# Reading a nanobody's interface with a MazG domain

The surface this nanobody covers is mostly helical, a mixture of aromatic, aliphatic and charged side chains. It belongs to a Nitrospira protein annotated as containing the putative catalytic core domain of the NTP pyrophosphohydrolase MazG. All structures and binding outcomes here are computed, and none has been measured in an experiment.

Target sequence: MDANELSVVRGLINEAGRWHRESIAAHERGDDVGFNHAQEMFLRFGERINEMLGMTPPNWDEVVRLSEELSSATPKSL

Starting nanobody: EVQLVESGGGVVQPGGSLRLSCVASRIDVSRIAMAWYRQTPGNQRDWLATIPIFGTKLYADSVKGRFTVSRDNAKNTVYLQMNSLRPEDTALYYCRDKKNGYWGQGTLVTVSS

Predicted structure:
């Protein structure tokens, strides 16, 4: 995977993490519509991540791990 | 049509454990958020736990640390592991398809000494 592809994948993982956090926030305010929407977005970004990483069959545990790892790290370093 | 079938309820002593199962048909539990609720007579259903499509499992404060939700995608099944059961946990337990709003028929859990 070249540097441009890695940058795209990192962006997808960051978006998945954002929607993951939004689904939690929607749950906490009792917003079922917002929760379902955020979960749908998380799924869509996860599908793109699986595709970009060439995971066949799809590895959803890895997508979750990556999205949680990125959300727990400082923005500039790990 | 979508069907959700709960099982695994029964009678257990305080401090005991049970595992409930929710077998789904005509929906894919790996692609929807699923939840567990319980109901006592004369009361509305109380939310207990949600297993999202992905990410952090969510629990009501009353069951956090005692109950664990999980899924087995190969069996199209969601589970609720209930530990350290108390008489207050006596109820009819339901699973729910959070996306489409379907409910199961429920499985009865009785915790009594």
């Amino acid at each position: 995977m070249d540097a441009n592809e890695l940058s795209v994948v990192r962006g997808l993982i960051n978006e998945a993490g954002r929607w993951h956090r939004e689904s939690i926030a929607a749950h906490e305010r009792g917003d079922d519509v917002g929760f379902n929407h955020a979960q749908e977005m998380f799924l869509r970004f996860g599908e793109r991540i699986n595709e970009m990483l060439g995971m066949t069959p799809p590895n959803w545990d890895e997508v979750v791990r990556l999205s949680e790892e990125l959300s727990s790290a400082t923005p500039k370093s790990l | 049509e979508v069907q959700l079938v709960e099982s695994g309820g029964g009678v257990v002593q305080p401090g005991g454990s049970l595992r409930l199962s929710c077998v789904a048909s005509r929906i894919d539990v790996s692609r929807i958020a699923m939840a567990w609720y319980r109901q006592t007579p004369g009361n509305q259903r109380d939310w207990l736990a949600t297993i999202p499509i992905f990410g952090t499992k969510l629990y009501a404060d009353s069951v956090k640390g005692r109950f664990t939700v999980s899924r087995d995608n190969a069996k199209n099944t969601v589970y609720l592991q209930m530990n350290s059961l108390r008489p207050e946990d006596t109820a009819l337990y339901y699973c729910r398809d959070k996306k489409n709003g379907y409910w199961g028929q429920g499985t009865l859990v009785t915790v009594s000494s």

Numbering runs sequentially along each chain, without an antibody scheme. The nanobody approaches with its three binding loops, CDR1, CDR2 and CDR3. Each step makes one or two swaps in the template, the best design so far, and is compared with it.

## CDR2 and its neighbours on the helical face

Step 1. What does L58T, in CDR2, do to the starting nanobody?

Prediction: Binding is expected to be weaker. The binder's Leu58 rests against the target's His27, and with threonine the model finds no reliable placement for the nanobody. The shorter, more polar side chain probably covers the histidine ring less well.

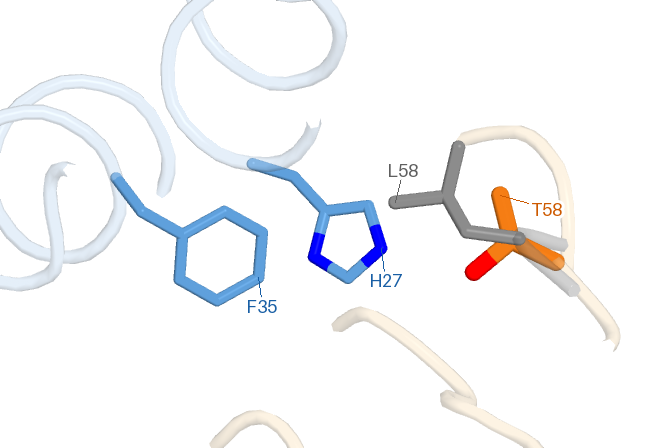
L58T beside His27 and Phe35, with the old side chain gray, the new one orange and target residues blue. Each close-up shows one of several predicted models, with close polar atoms joined by dashes; the description keeps to bonds found in a majority of the models.

Step 2. How does the CDR2 pair I53N and F54T fare?

Prediction: The modelled interaction gets weaker. In the template, both residues hydrogen-bond through the backbone to the target's Gln39, and the binder's Phe54 lies against the target's Phe42, Leu43, Trp60 and Val64. The variant's position is uncertain. Small polar side chains seem ill suited to this greasy patch, though neither swap is tested alone.

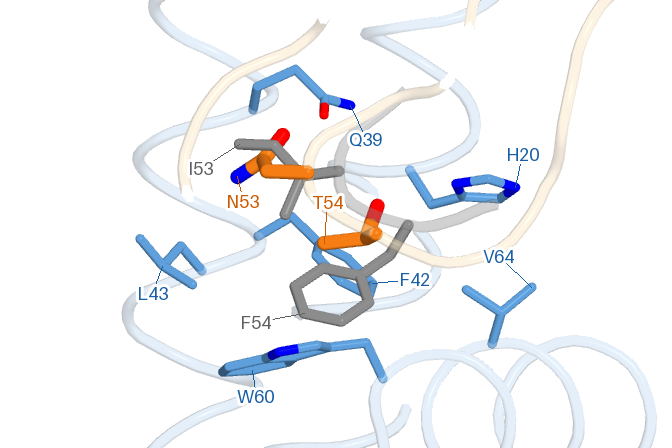
I53N and F54T with the target's Gln39, Phe42, Leu43 and Trp60.

Step 3. What follows from T56D in CDR2 together with K99D in CDR3?

Prediction: The pair is expected to reduce affinity, and no clear binding arrangement emerges. The binder's Thr56 has a backbone hydrogen bond with the target's His20, while its Lys99 forms a salt bridge with the target's Glu40. Aspartate at 99 would turn that attraction into repulsion, which may contribute.

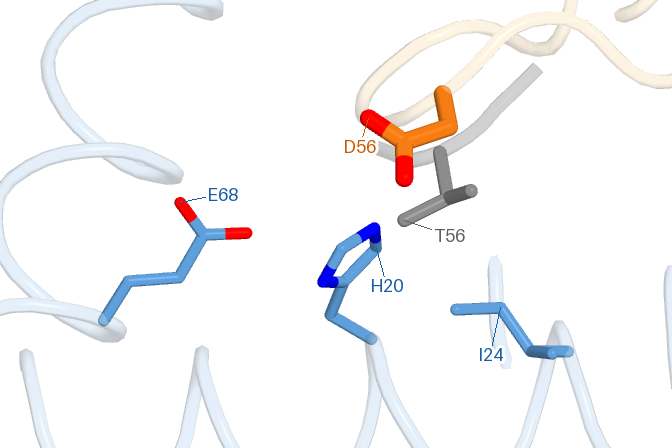
T56D near the target's His20, Ile24 and Glu68.

Step 4. What happens with P52Y in CDR2?

Prediction: This variant is less likely to bind, by the model. The binder's Pro52 only grazes the target's Phe35 and Gln39, and the tyrosine version cannot be placed with confidence. A large, rigid ring may not fit the gap.

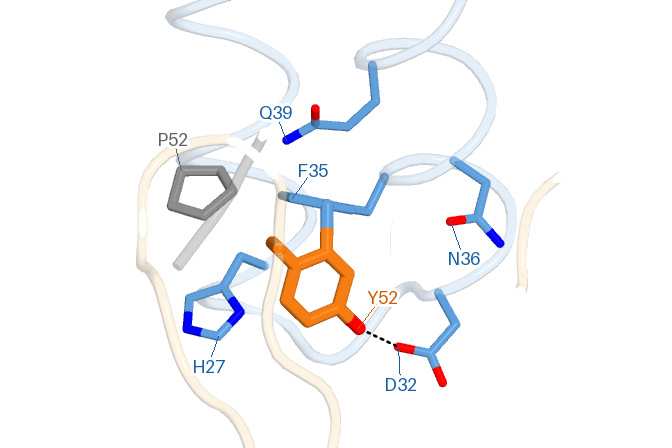
P52Y among the target's His27, Asp32, Phe35, Asn36 and Gln39.

Step 5. Where do F54D and T56M, both in CDR2, lead?

Prediction: They give a poorer predicted binder, with no dependable geometry. Aspartate replaces the ring that covers the target's Phe42 and Trp60, and burying a charge there would be costly. Methionine, replacing the threonine beside the target's His20, may share the responsibility.

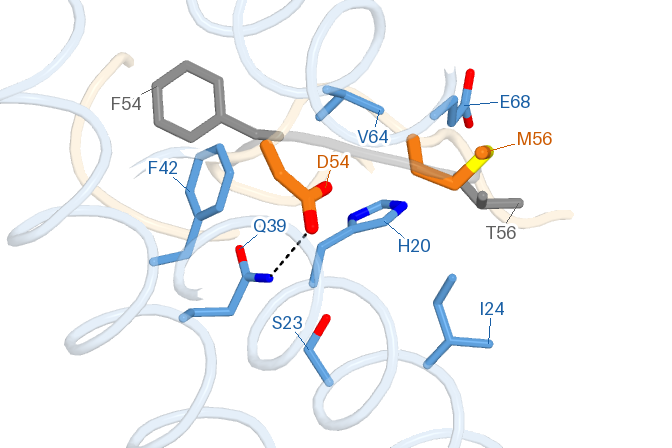
F54D and T56M with the target's His20, Gln39, Phe42 and Val64.

Step 6. What is the effect of T50E with L58V, at either end of CDR2?

Prediction: Modelled binding is weaker, and the nanobody's placement is again unresolved. The binder's Thr50 and Leu58 lie against the target's Phe35 and His27, respectively. A charge beside the first ring and a shorter side chain beside the second could each be unfavorable.

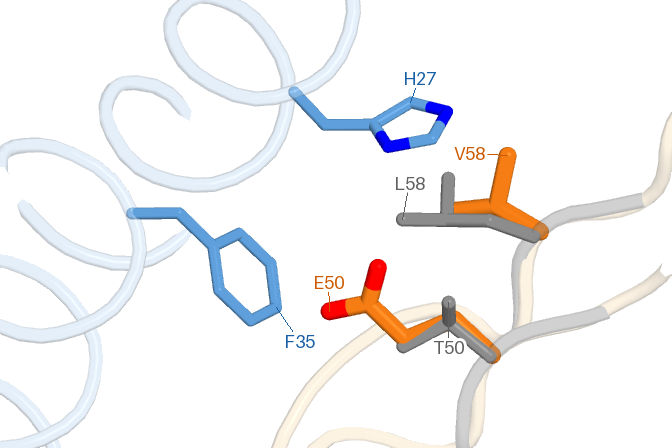
T50E and L58V, overlaid on the template's pose, beside the target's His27 and Phe35.

Step 7. How do F54W and L58Y compare with the template's CDR2?

Prediction: Expected affinity is about the same. The binder's Trp54 keeps the contacts with the target's Gln39, Phe42, Trp60 and Val64 but gives up Leu43. Tyr58 extends from the target's His27 to Ile24 and Phe35, and the binder's Arg96 gains a salt bridge with the target's Asp32. The extra contacts bring no net benefit, so the starting design remains the template.

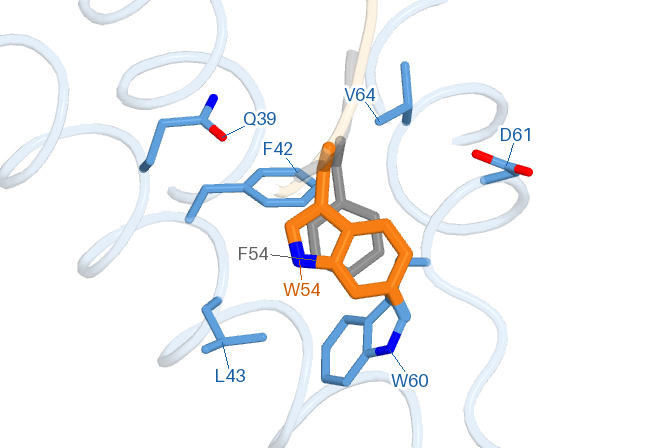
F54W with the target's Gln39, Phe42, Leu43, Trp60 and Val64.

Step 8. What comes of combining P52L and G55Y in CDR2?

Prediction: The modelled interaction gets stronger, and both swaps enter the template. Leu52 settles against the target's Phe35 and Gln39, which proline hardly reaches. Tyr55 leans on the target's Asp61, whereas glycine only skirts His20, Val64 and Glu68. Flexible leucine plausibly fills a gap that tyrosine cannot fit in step 4, but the credit cannot be divided between the swaps.

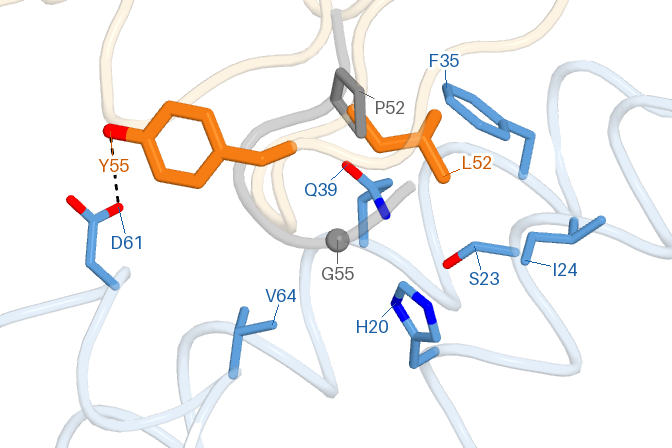
P52L and G55Y with the target's His20, Phe35, Gln39, Asp61 and Val64.

## CDR3 and the target's Asp32 region

Step 9. Does it matter if CDR3 takes the swap K98R?

Prediction: Arginine is expected to enhance affinity and is carried forward. Like lysine, it forms a salt bridge with the target's Asp32, lies along Phe35 and makes a backbone hydrogen bond with Asn36. It adds a hydrogen bond to His27, probably because its broad guanidinium group can serve several partners. The binder's Phe54 also gains contact with the target's Gly46.

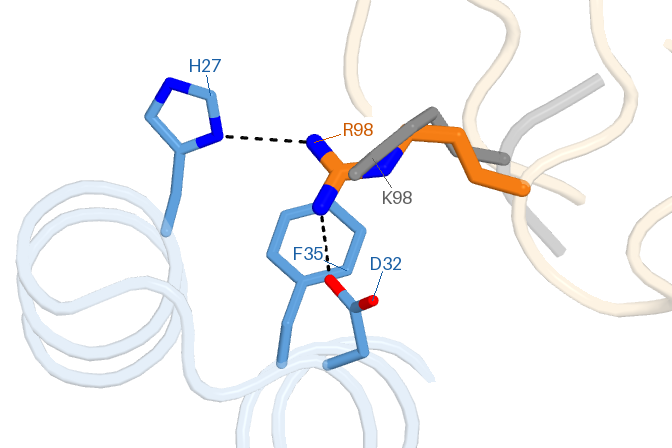
K98R with the target's His27, Asp32 and Phe35.

Step 10. What about I53N in CDR2 alongside R98V in CDR3?

Prediction: Binding is predicted to be far weaker, with no trustworthy model of the complex. Valine cannot reproduce arginine's salt bridge or side-chain hydrogen bond. Asparagine, meanwhile, replaces the nonpolar surface that the binder's Ile53 lays against the target's Gln39 and Leu43. Either loss could matter.

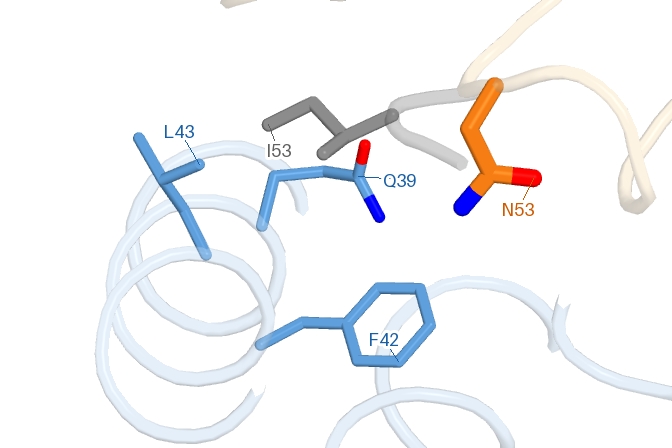
I53N, overlaid on the template's pose, near the target's Gln39, Phe42 and Leu43.

## The tip of CDR2 and the flanking CDR1

Step 11. How does the template respond to F54W and Y55D at the tip of CDR2?

Prediction: The result is a far better predicted binder and becomes the template. Phe54 covers the target's Phe42, Leu43 and Gly46. Trp54 leaves Leu43 but adds Asn59, Trp60 and Val63, with a backbone-to-backbone hydrogen bond to Trp60. The binder's Ile53 also reaches the target's Phe42.

The outgoing Tyr55 rests on the target's Asn59 in the previous template, while Asp55 merely brushes Pro58 and Asn59. Since tryptophan comes with no net gain in step 7, its value may depend on its neighbours.

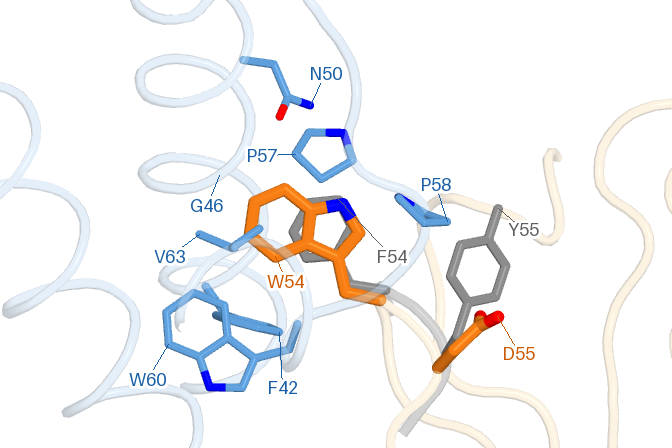
F54W and Y55D with the target's Phe42, Gly46, Pro58, Trp60 and Val63.

Step 12. What do R31G in CDR1 and T50L in CDR2 bring?

Prediction: They are expected to reduce affinity sharply. Glycine loses Arg31's salt bridge with the target's Glu47 and its packing against Leu43. Leu50 presses on the target's His27 and Phe35, which threonine now only grazes. The binder's Trp54 picks up the target's His20 and Gln39, but Leu52 loses Gln39, and Ile53 loses its hydrogen bond there and its contact with Phe42. A missing anchor, crowding or both may be displacing CDR2.

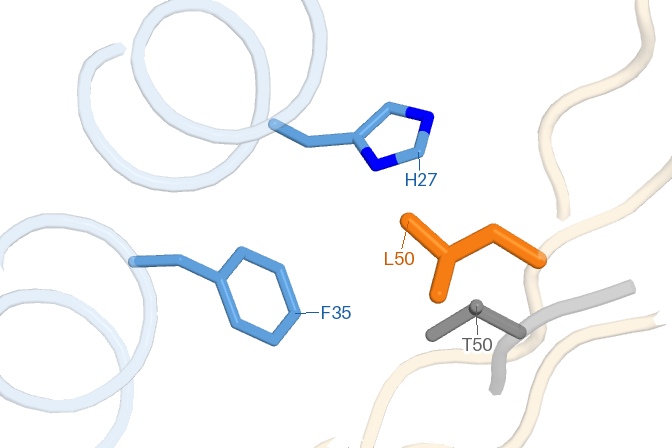
T50L beside the target's His27 and Phe35.

Step 13. How does D28T in CDR1 fare with D55Y in CDR2?

Prediction: The modelled interaction gets much weaker. Neither residue at binder position 28 makes lasting contact with the target. Tyr55 meets the target's Val64, as does Trp54, which loses Gly46, Asn59 and the backbone bond to Trp60. That points toward position 55, although this pair cannot establish it.

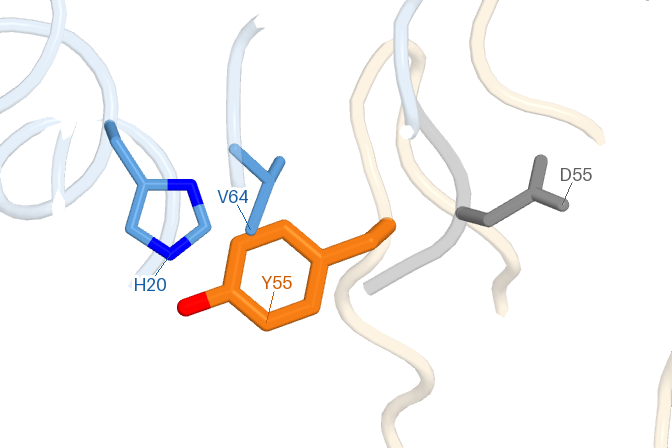
D55Y near the target's His20 and Val64, with the template overlaid on the variant's pose.

Step 14. And what does D55Y do by itself?

Prediction: Alone, it also makes a far poorer predicted binder. Tyr55 touches more than aspartate does, lying against the target's Asp61 and Val64 and hydrogen-bonding with Asp61 and Glu68. Yet the binder's Trp54 turns toward the target's His20 and Ser23, again losing Gly46, Asn59 and the Trp60 backbone bond.

Tyrosine is part of a gain beside Phe54 in step 8, so the trouble seems specific to its pairing with tryptophan. Aspartate apparently helps by letting its neighbour sit well.

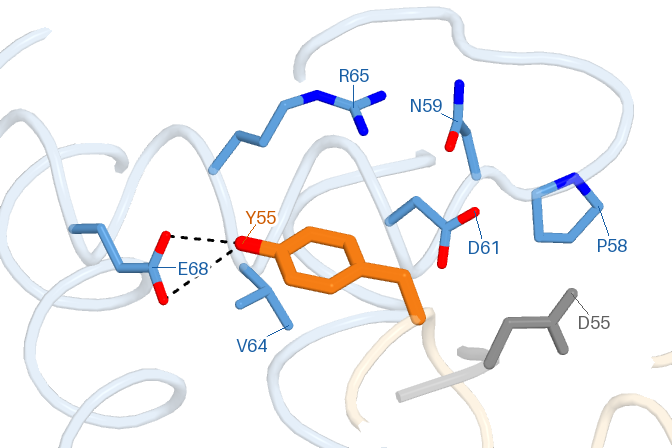
D55Y with the target's Pro58, Asn59, Asp61, Val64 and Glu68.

## CDR2 along the target's His20, His27 and Phe35

Step 15. What results from T56D and L58I in CDR2?

Prediction: Predicted binding is weaker. Asp56 retains threonine's hydrogen bond and packing with the target's His20 and adds Trp60, while Ile58 still meets His27. The binder's Trp54 even gains contact with the target's Pro57 and a hydrogen bond to the backbone of Phe42. The contacts do not explain the decline.

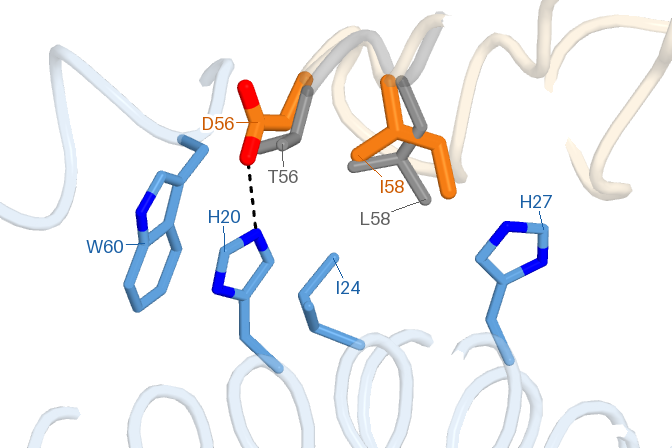
T56D and L58I with the target's His20, Ile24, His27 and Trp60.

Step 16. How does CDR2 take L52I together with W54N?

Prediction: By the model, this design is less likely to bind. Ile52 keeps leucine's contacts with the target's Phe35 and Gln39. Asn54 touches the target's Phe42, Trp60 and Val64 but lacks Gly46, Asn59, Val63 and the backbone bond. The binder's Ile53 gains the target's Trp60, while Thr56 loses its hydrogen bond to His20. Removal of the large ring is the likelier cause, though it is not isolated.

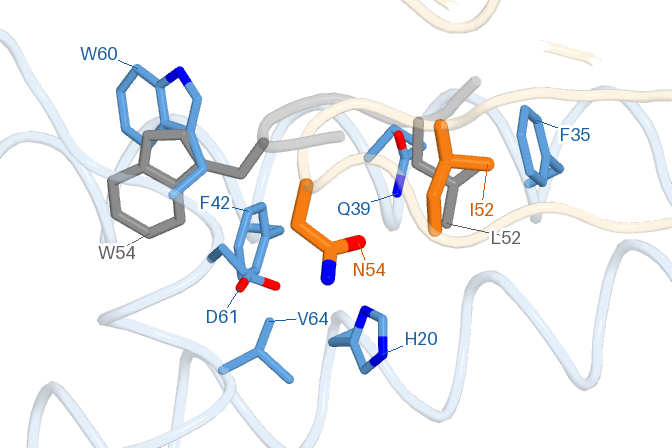
L52I and W54N with the target's Phe35, Gln39, Phe42, Trp60 and Val64.

Step 17. What difference does T50S make at the start of CDR2?

Prediction: The swap is expected to reduce affinity. Threonine lightly touches the target's His27 and Phe35, and serine makes no persistent contact. Threonine's methyl group may fill a small space or steady the binder's strand.

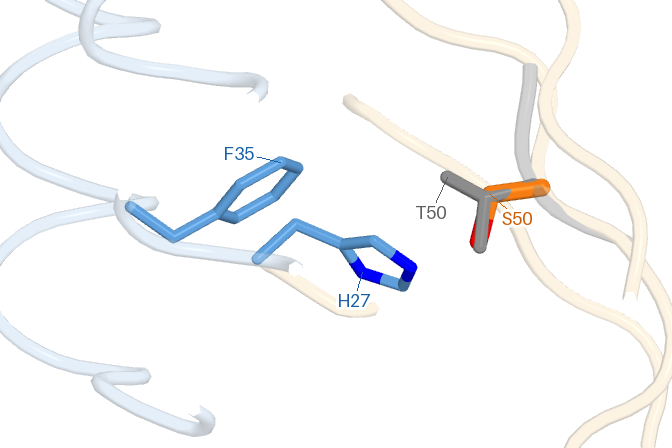
T50S beside the target's His27 and Phe35.

Step 18. What is the outcome of A33I in CDR1 with L58Y in CDR2?

Prediction: Modelled binding is far weaker, and the complex is poorly defined. In the template, the binder's Ala33 sits against the target's Phe35, and Leu58 against His27. Tyr58 is accommodated in step 7, so crowding by isoleucine is a reasonable suspicion, although the template has since changed.

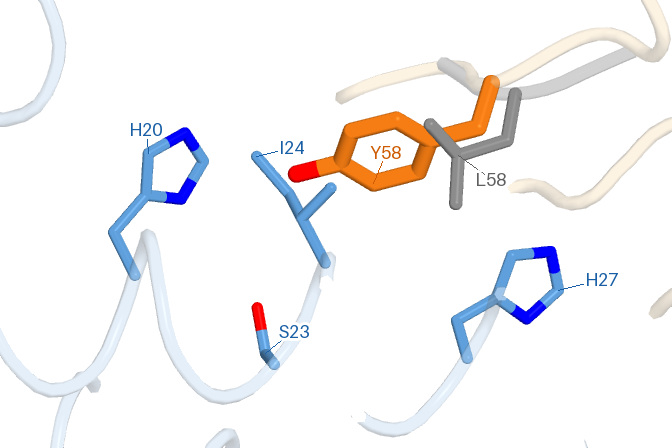
L58Y near the target's His20, Ser23, Ile24 and His27.

Step 19. What happens when CDR2 carries I53N and L58H?

Prediction: The nanobody is much less likely to bind, according to the model, which cannot place it reliably. Ile53 lies against the target's Gln39, Phe42 and Leu43, and Leu58 against His27. Both replacements are more polar and probably suit these contacts less well. Asn53 appears only in weaker predicted binders, but always with a second swap.

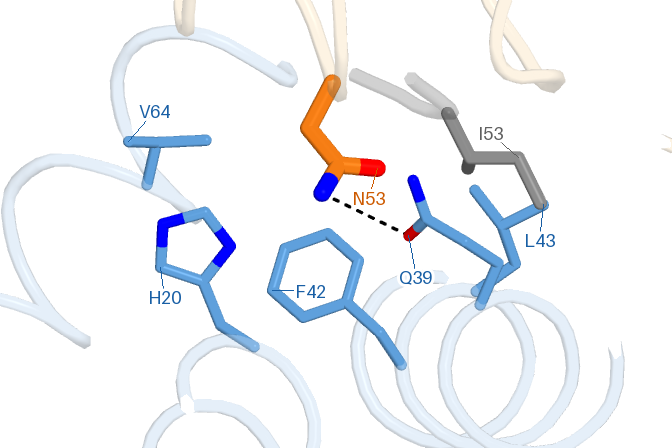
I53N with the target's Gln39, Phe42 and Leu43.

## The whole interface

The best design is the template from step 11, carrying P52L, F54W, G55D and K98R relative to the start. Its predicted binding is far stronger, and its interface is modelled with confidence.

Final nanobody: EVQLVESGGGVVQPGGSLRLSCVASRIDVSRIAMAWYRQTPGNQRDWLATILIWDTKLYADSVKGRFTVSRDNAKNTVYLQMNSLRPEDTALYYCRDRKNGYWGQGTLVTVSS

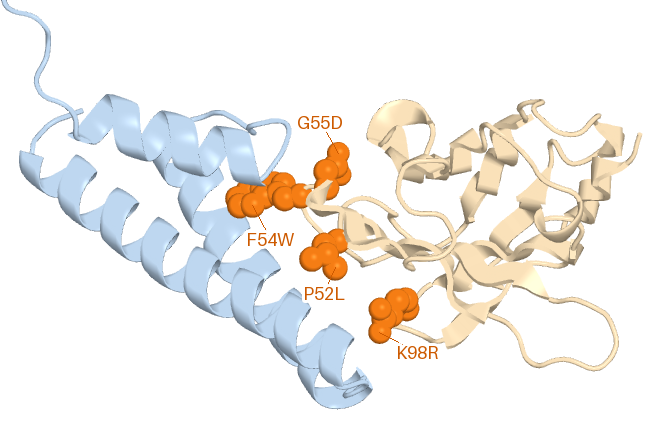
The final complex, with the target pale blue, the binder pale orange and side chains that differ from the start as orange spheres.

The predictions favor a nonpolar CDR2 core: Leu52 against the target's Phe35 and Gln39, Ile53 against Gln39, Phe42 and Leu43, and Trp54 between Phe42 and Trp60, with Asp55 beside it. Positive charges flank this core, with the binder's Arg98 reaching the target's Asp32 and His27, and Arg31 reaching Glu47. The favored design also keeps small Ala33 and Thr50 near the target's Phe35, Thr56 at His20, and Leu58 with framework Trp47 at His27.

The clearest things to avoid, each isolated by a single swap, are tyrosine at binder position 52, tyrosine at 55 beside Trp54, serine at 50 and threonine at 58. Paired swaps also argue against small polar residues at 53 and 54 and against removing either arginine. Above all, the predictions favor a CDR2 tip seated against the backbone of the target's Trp60, even over variants that add contacts elsewhere.